# Side-chain changes in a minibinder against a lipoyl-binding domain-containing protein

The target is a bacterial lipoyl-binding domain-containing protein.

Target sequence: MKVEVLLPQWGMGMSEGTVTEWLKKVGDRVAEDEPLAEIEAEKATQELESPATGILSEILVQNGEDAKVRTVIAIIETDD

Starting binder sequence: SLADAIAALLFFKERWRIFARMRVEIVKNAERNGLDVDRVEREADKVSLWFSRKIKEAKNGIRRALGQ

The predicted pose of the binder on its target:
Amino acid sequence: MKVEVLLPQWGMGMSEGTVTEWLKKVGDRVAEDEPLAEIEAEKATQELESPATGILSEILVQNGEDAKVRTVIAIIETDD
Amino acid sequence: SLADAIAALLFFKERWRIFARMRVEIVKNAERNGLDVDRVEREADKVSLWFSRKIKEAKNGIRRALGQ
């Protein structure tokens, strides 16, 4: 099953963020609530947390790239 | 108690944040020095699952304290 990782809206005025660093790579096991990436938005850094336990199968927004809030930025494969 | 469950949730979230950054540096160091990266990754995964379980337990504790 594929679980989409969305860029959350942490602040009311936030429309986008920059992925500054992924802490995990494609193929890594991830656990629910695990920090996956650092995001910079509105002069603040927030940590993106995993919505599920599984394998980080895709990264769609790379280090240094911007994404709009609620855009899919990664995919986690859960269950066989 | 509710206070205990909230404190546990905050504690484990903050500690996992610290561990996640340390893990990145530990893995980079292992790669640079030709150490057993696969073993480091496997052991770190166990720690991550432990944190995930602790957070889940704390969230459940909050629900129980609130009568949910």

All structures and binding outcomes described here are computed predictions, and none has been measured.

## 1. p.Lys59Glu

In the starting binder, which serves as the first reference, Lys59 on helix 2 forms a salt bridge with target Asp33. With glutamate in its place, the design ranks far worse. The binder can no longer be placed reliably on the target. A likely cause is the charge reversal, which turns an attraction to Asp33 into repulsion between carboxylates.

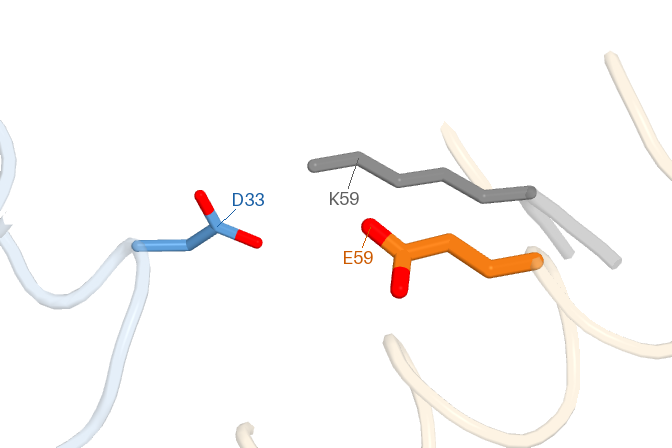
Close-up of p.Lys59Glu, with the old side chain in gray, the new one in orange and target Asp33 in blue. Throughout, dashed lines are the polar contacts of just the one model drawn; the discussion ignores those that don't recur across predictions.

## 2. p.Trp16Arg

Arginine replaces Trp16 of binder helix 1, whose rings lie against target Ala31, Asp33, Glu34 and Pro35. This design ranks far worse than the reference and yields no dependable binding geometry. Although this target loop is acidic, it appears to need a broad nonpolar face here, which a flexible, charged side chain cannot supply.

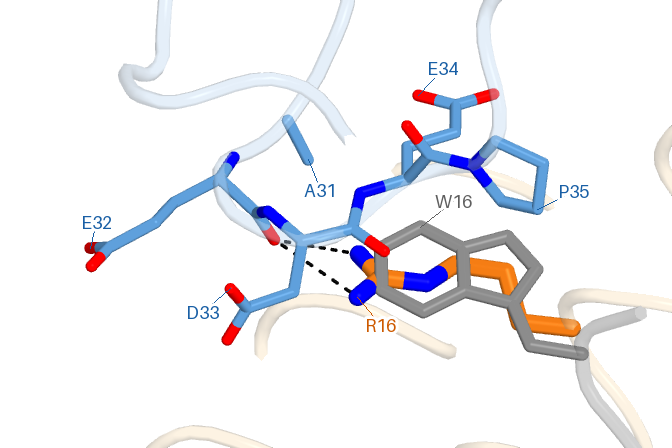
The p.Trp16Arg change beside target Ala31, Glu32, Asp33, Glu34 and Pro35.

## 3. p.Arg23Pro

Binder Arg23, in helix 1, pairs with target Glu34 while sitting near the like charge of target Lys24. Changing it to proline gives a far worse ranking. Pro23 makes no lasting contact with the target, and elsewhere binder Lys56 settles against target Glu32. Proline lacks the amide hydrogen needed for helical hydrogen bonding, so distortion of the helix probably matters more than the lost salt bridge.

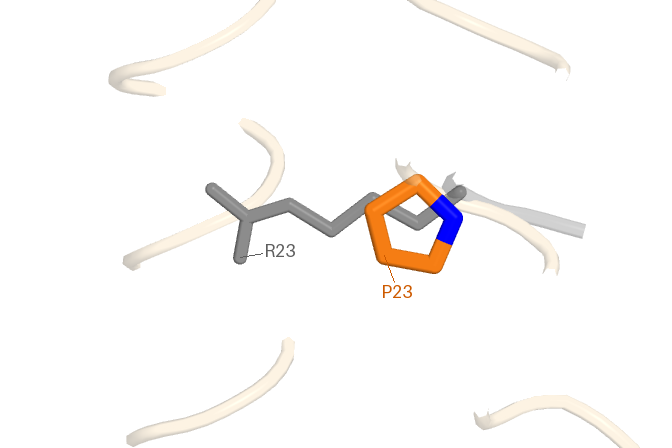
The p.Arg23Pro change, with the old binder overlaid on the new pose and no target residue near enough to draw.

## 4. p.Lys56Arg

On binder helix 2, Lys56 forms a salt bridge with target Glu32, and the change to arginine retains its charge. The design ranks better and becomes the reference. Arg56 only grazes Glu32 in this structure, and the bridge between binder Arg23 and target Glu34 is lost. These contacts do not explain the gain.

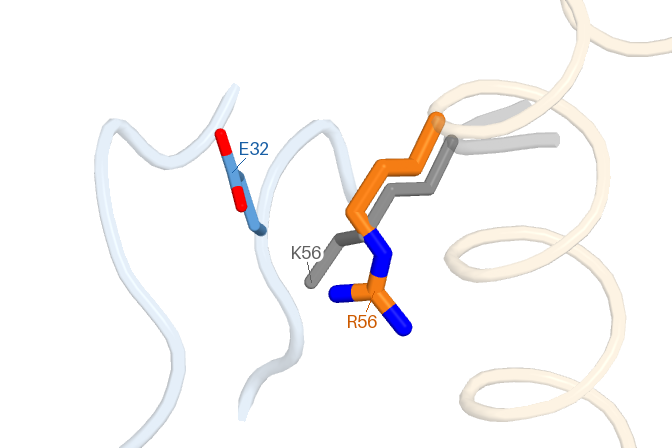
The p.Lys56Arg change beside target Glu32.

## 5. p.Trp16Phe

Phenylalanine replaces binder Trp16, which covers target Ala31, Asp33, Glu34 and Pro35. The result ranks better, so the new reference carries p.Trp16Phe/p.Lys56Arg. Phe16 gives up Ala31 but stays against Asp33, Glu34 and Pro35, and binder Arg23 regains its bridge to target Glu34. The smaller ring may fit the loop more comfortably while preserving an aromatic face, a common partner for proline.

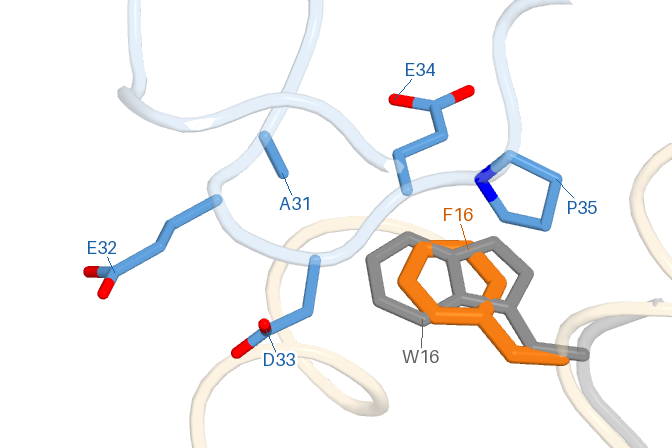
The p.Trp16Phe change against the target loop from Ala31 to Pro35.

## 6. p.Arg32Lys

Binder Arg32, a helix 1 residue with no persistent target contact, becomes lysine. The ranking is essentially unchanged, and the reference stays. Lys32 also remains clear of the target, so exchanging one positive side chain for another presumably leaves the interface undisturbed.

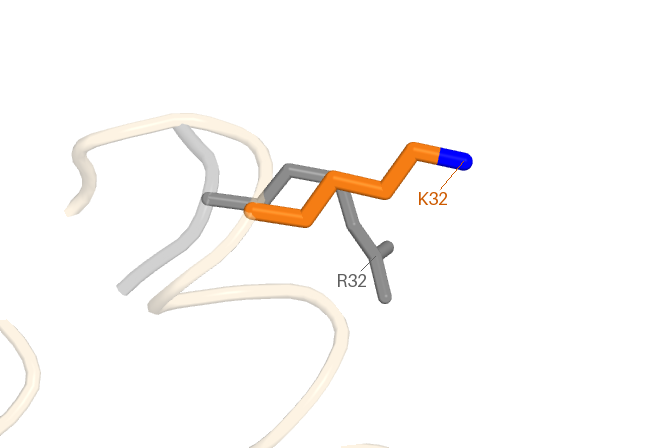
The p.Arg32Lys change, with no target residue close enough to show.

## 7. p.Arg21Tyr

In the reference, Arg21 of helix 1 forms salt bridges with Glu21, Glu38 and Glu47 on the target's strands and rests against target Leu23. A design with tyrosine here ranks about the same and is not carried forward. Tyr21 lies against Leu23 and Glu47 and hydrogen-bonds to Glu38 and Glu47. Ring packing and hydrogen bonds seem to compensate for the lost charge pairing.

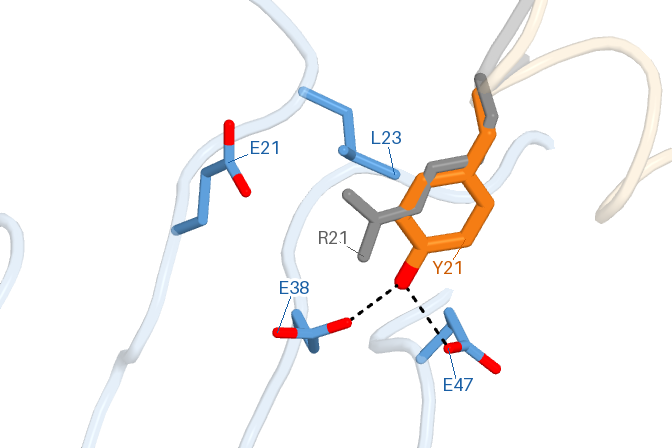
The p.Arg21Tyr change among target Glu21, Leu23, Glu38 and Glu47.

## 8. p.Phe16Val

Valine takes the place of binder Phe16, whose ring contacts target Asp33, Glu34 and Pro35. The design ranks worse than the reference. Val16 reaches only Pro35, and binder Arg23 switches its salt bridge from target Glu34 to target Asp28. The short, branched side chain probably covers too little of the loop, and valine is also less suited to a helix.

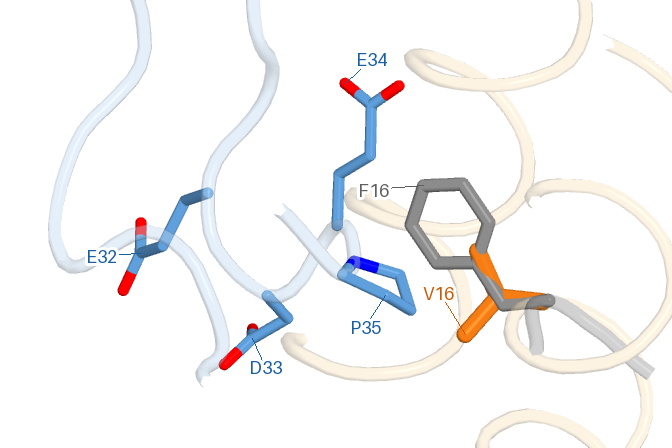
The p.Phe16Val change beside target Glu32, Asp33, Glu34 and Pro35.

## 9. p.Arg21Lys

This design puts lysine at binder position 21, where arginine engages target Glu21, Glu38, Glu47 and Leu23. It ranks level with the reference, which is retained. Lys21 keeps the bridges to Glu38 and Glu47 but loses Glu21 and Leu23, suggesting that the latter contacts are dispensable for this side chain.

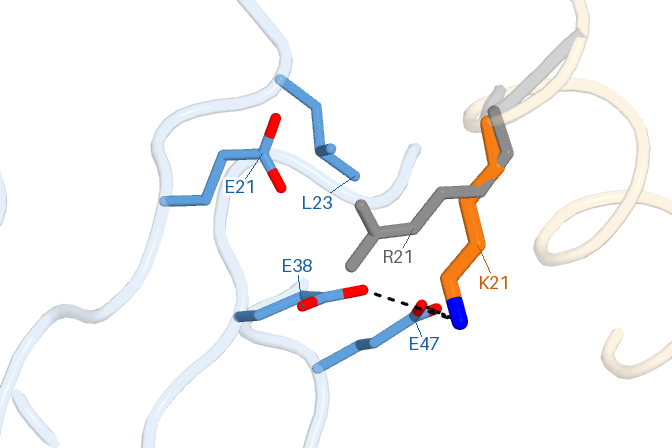
The p.Arg21Lys change with target Glu21, Leu23, Glu38 and Glu47.

## 10. p.Ala20Glu

Ala20 lies one turn from Phe16 on binder helix 1, with its methyl group against target Pro35. Glutamate at this position ranks far worse. No trustworthy arrangement of the complex emerges, so its contacts cannot be assigned. The larger side chain likely crowds a close-fitting spot while bringing negative charge toward an already acidic loop.

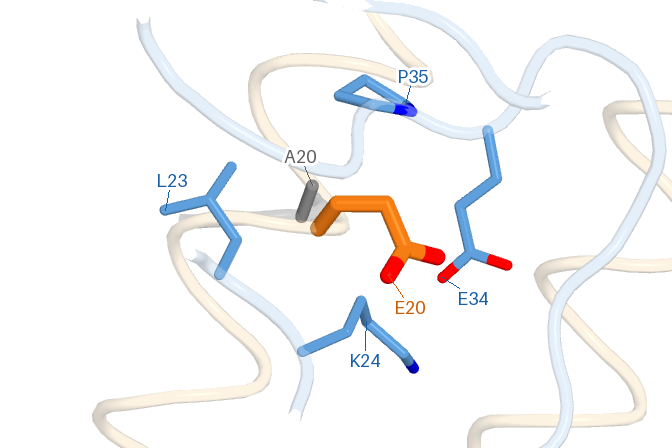
The p.Ala20Glu variant overlaid on the earlier design's pose, with target Leu23, Lys24, Glu34 and Pro35.

## 11. p.Ser52Asn

Ser52 on binder helix 2 hydrogen-bonds to the backbone of target Glu32. When it becomes asparagine, the design ranks far worse. Asn52 keeps that bond and adds packing against Glu32, but binder Ser48 loses its hydrogen bond to target Glu34. The extra bulk may shift helix 2 away from its fit along the loop, although the contacts account only partly for so large a drop.

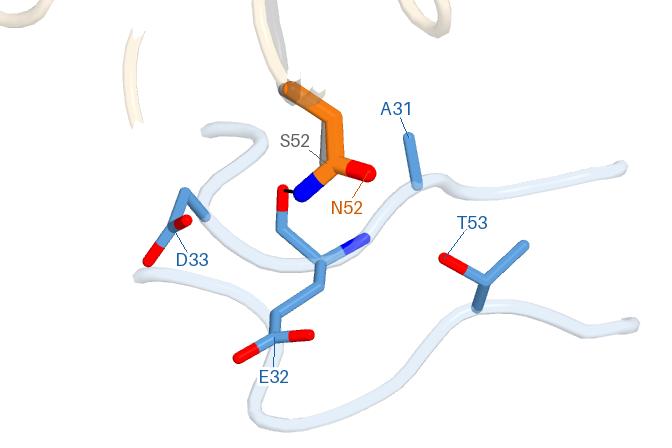
The p.Ser52Asn change near target Ala31, Glu32, Asp33 and Thr53.

## 12. p.Glu41Lys

Glu41 of binder helix 2 forms a salt bridge with target Lys25 and lies close to the like charge of target Asp28. Reversing its charge with lysine gives a design that ranks better, and the reference becomes p.Trp16Phe/p.Glu41Lys/p.Lys56Arg.

Lys41 now pairs with Asp28, while binder Glu31 takes over the bridge to Lys25. Binder Arg23 leaves target Glu34 for Asp28 and leans against target Lys24. The gain plausibly comes from replacing repulsion at Asp28 with attraction without leaving Lys25 unpaired.

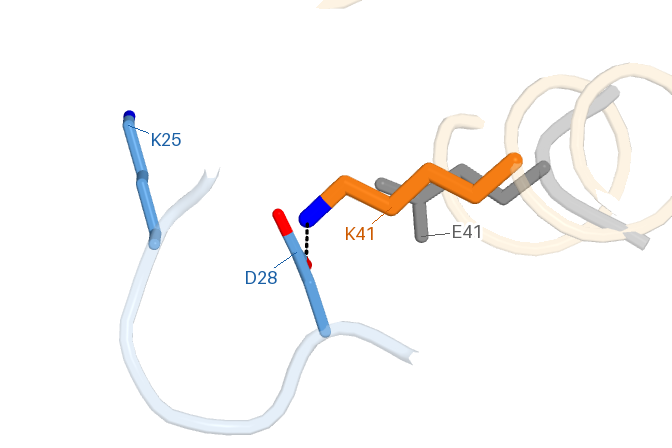
The p.Glu41Lys change beside target Lys25 and Asp28.

## 13. p.Phe16Ala

Changing binder Phe16 to alanine removes the ring that lies over target Asp33, Glu34 and Pro35. Against the reference, this design ranks worse. Ala16 makes only marginal contact with Pro35, and binder Leu49 comes to rest on target Ala31. As with valine, the likely cost is lost coverage of the loop, which the added contact elsewhere does not appear to repay.

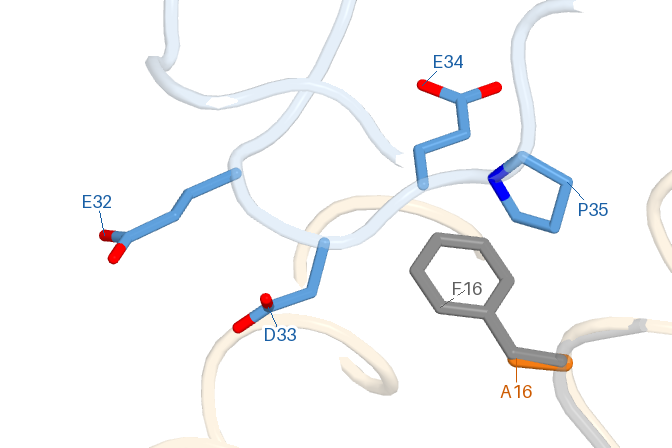
The p.Phe16Ala change against the target loop from Glu32 to Pro35.

## 14. p.Lys28His

Histidine replaces Lys28 of binder helix 1, which only brushes target Glu21. The ranking shows no clear difference, and lysine is kept. His28 has no consistent target partner, which suggests that the original glancing contact contributes little.

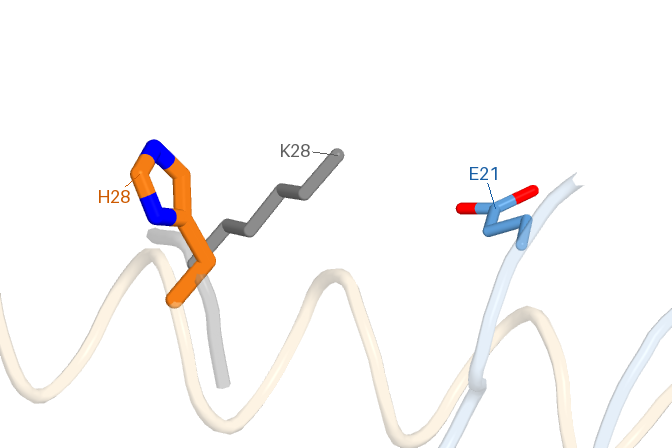
The p.Lys28His change near target Glu21.

## 15. p.Arg23Asn

Binder Arg23 now bridges to target Asp28 and lies against target Lys24, close to its positive charge. With asparagine here, the design ranks about the same, leaving the reference in place. Asn23 retains just a faint contact with Lys24. Losing an attraction and a repulsion together may roughly balance out. This tolerance also supports a backbone explanation for the proline result, though that change is made on a different reference.

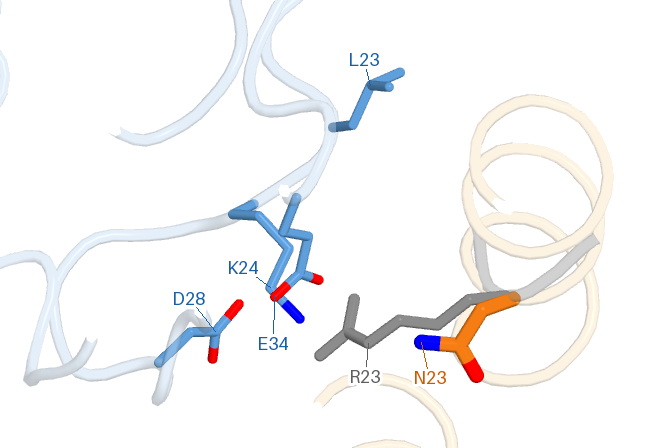
The p.Arg23Asn change with target Leu23, Lys24, Asp28 and Glu34.

## 16. p.Arg21His

Binder Arg21, still paired with target Glu21, Glu38 and Glu47 and touching target Leu23, becomes histidine. The design ranks on a par with the reference and is not adopted. His21 sits against Leu23 and Glu38 and hydrogen-bonds to Glu38 and Glu47. Like tyrosine, it seems able to satisfy these carboxylates without a salt bridge.

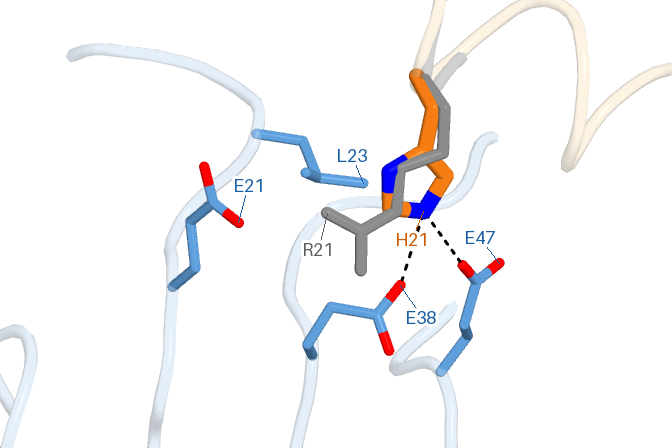
The p.Arg21His change among target Glu21, Leu23, Glu38 and Glu47.

## 17. p.Arg21Lys

Lysine again replaces binder Arg21, this time in the reference carrying Lys41, where the arginine contacts the same target glutamates and Leu23. The ranking holds steady, and arginine stays. Lys21 once more bridges to target Glu38 and Glu47. Every substitute tried here keeps polar contacts with this pair, which may be why they rank alike.

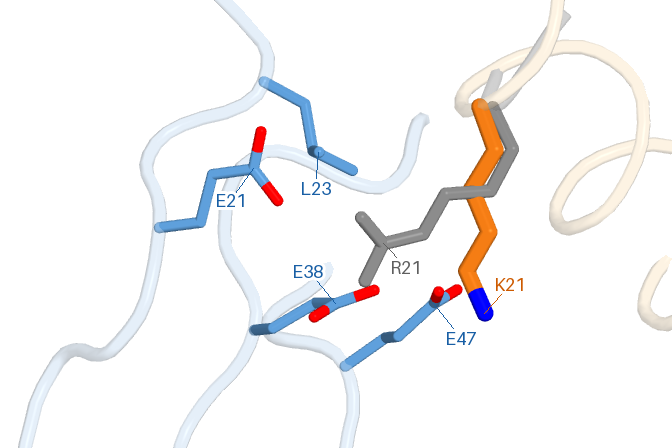
The p.Arg21Lys change beside target Glu21, Leu23, Glu38 and Glu47.

## 18. p.Leu49Glu

Leu49 on binder helix 2 lightly touches target Ala31 and Thr53. A design with glutamate here ranks neither clearly better nor worse, and the change is not kept. Glu49 forms a new salt bridge with target Arg29. An ion pair at the edge of an interface competes with water, which may explain the lack of a net benefit.

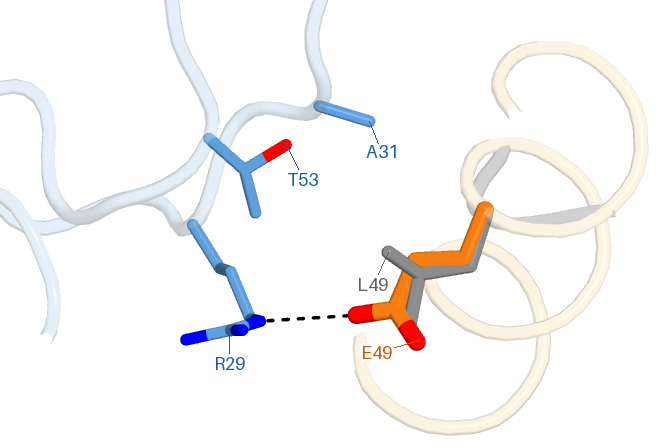
The p.Leu49Glu change near target Arg29, Ala31 and Thr53.

## The best-ranked design

The best design carries p.Trp16Phe/p.Glu41Lys/p.Lys56Arg and ranks far better than the starting binder. Its interface is predicted with confidence, and in this complex binder Arg56 forms a salt bridge with target Glu32.

Final binder sequence: SLADAIAALLFFKERFRIFARMRVEIVKNAERNGLDVDRVKREADKVSLWFSRKIREAKNGIRRALGQ

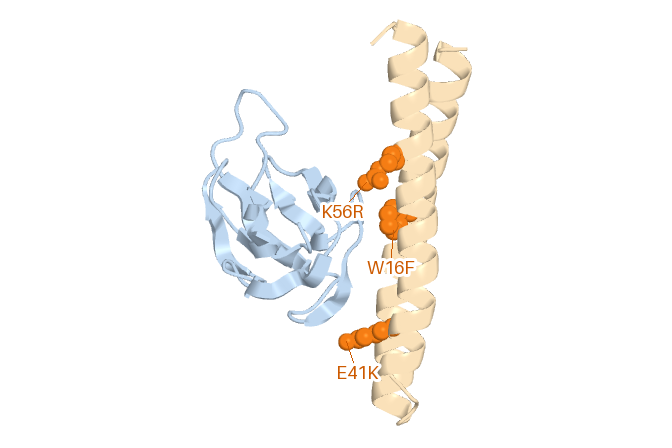
The whole final complex, with the target in pale blue, the binder in pale orange and the side chains that differ from the start as orange spheres.

## What the predictions favor against this target

The predictions favor a close fit around the target loop from Glu32 to Pro35. Binder position 16 does best with an aromatic ring, phenylalanine ahead of tryptophan. Small residues suit the nearby sites, with binder Ala20 against target Pro35 and binder Ser52 bonded to the backbone of target Glu32.

Positive side chains are favored opposite the target's acidic residues: binder Lys59 at Asp33, Arg56 at Glu32 and Lys41 at Asp28. Binder position 21 accepts arginine, lysine, histidine or tyrosine, all able to donate hydrogen bonds to target Glu38 and Glu47. Binder positions 28, 32 and 49 tolerate the changes tried, and position 23 tolerates asparagine. Binder Lys13, Arg17, Val24, Glu31, Ser48 and Ile55 also contact the target, but their preferences are untested.

The changes predicted to be best avoided are glutamate at binder position 20 or 59, arginine or a small side chain at 16, the bulkier asparagine at 52, and proline within helix 1 at 23.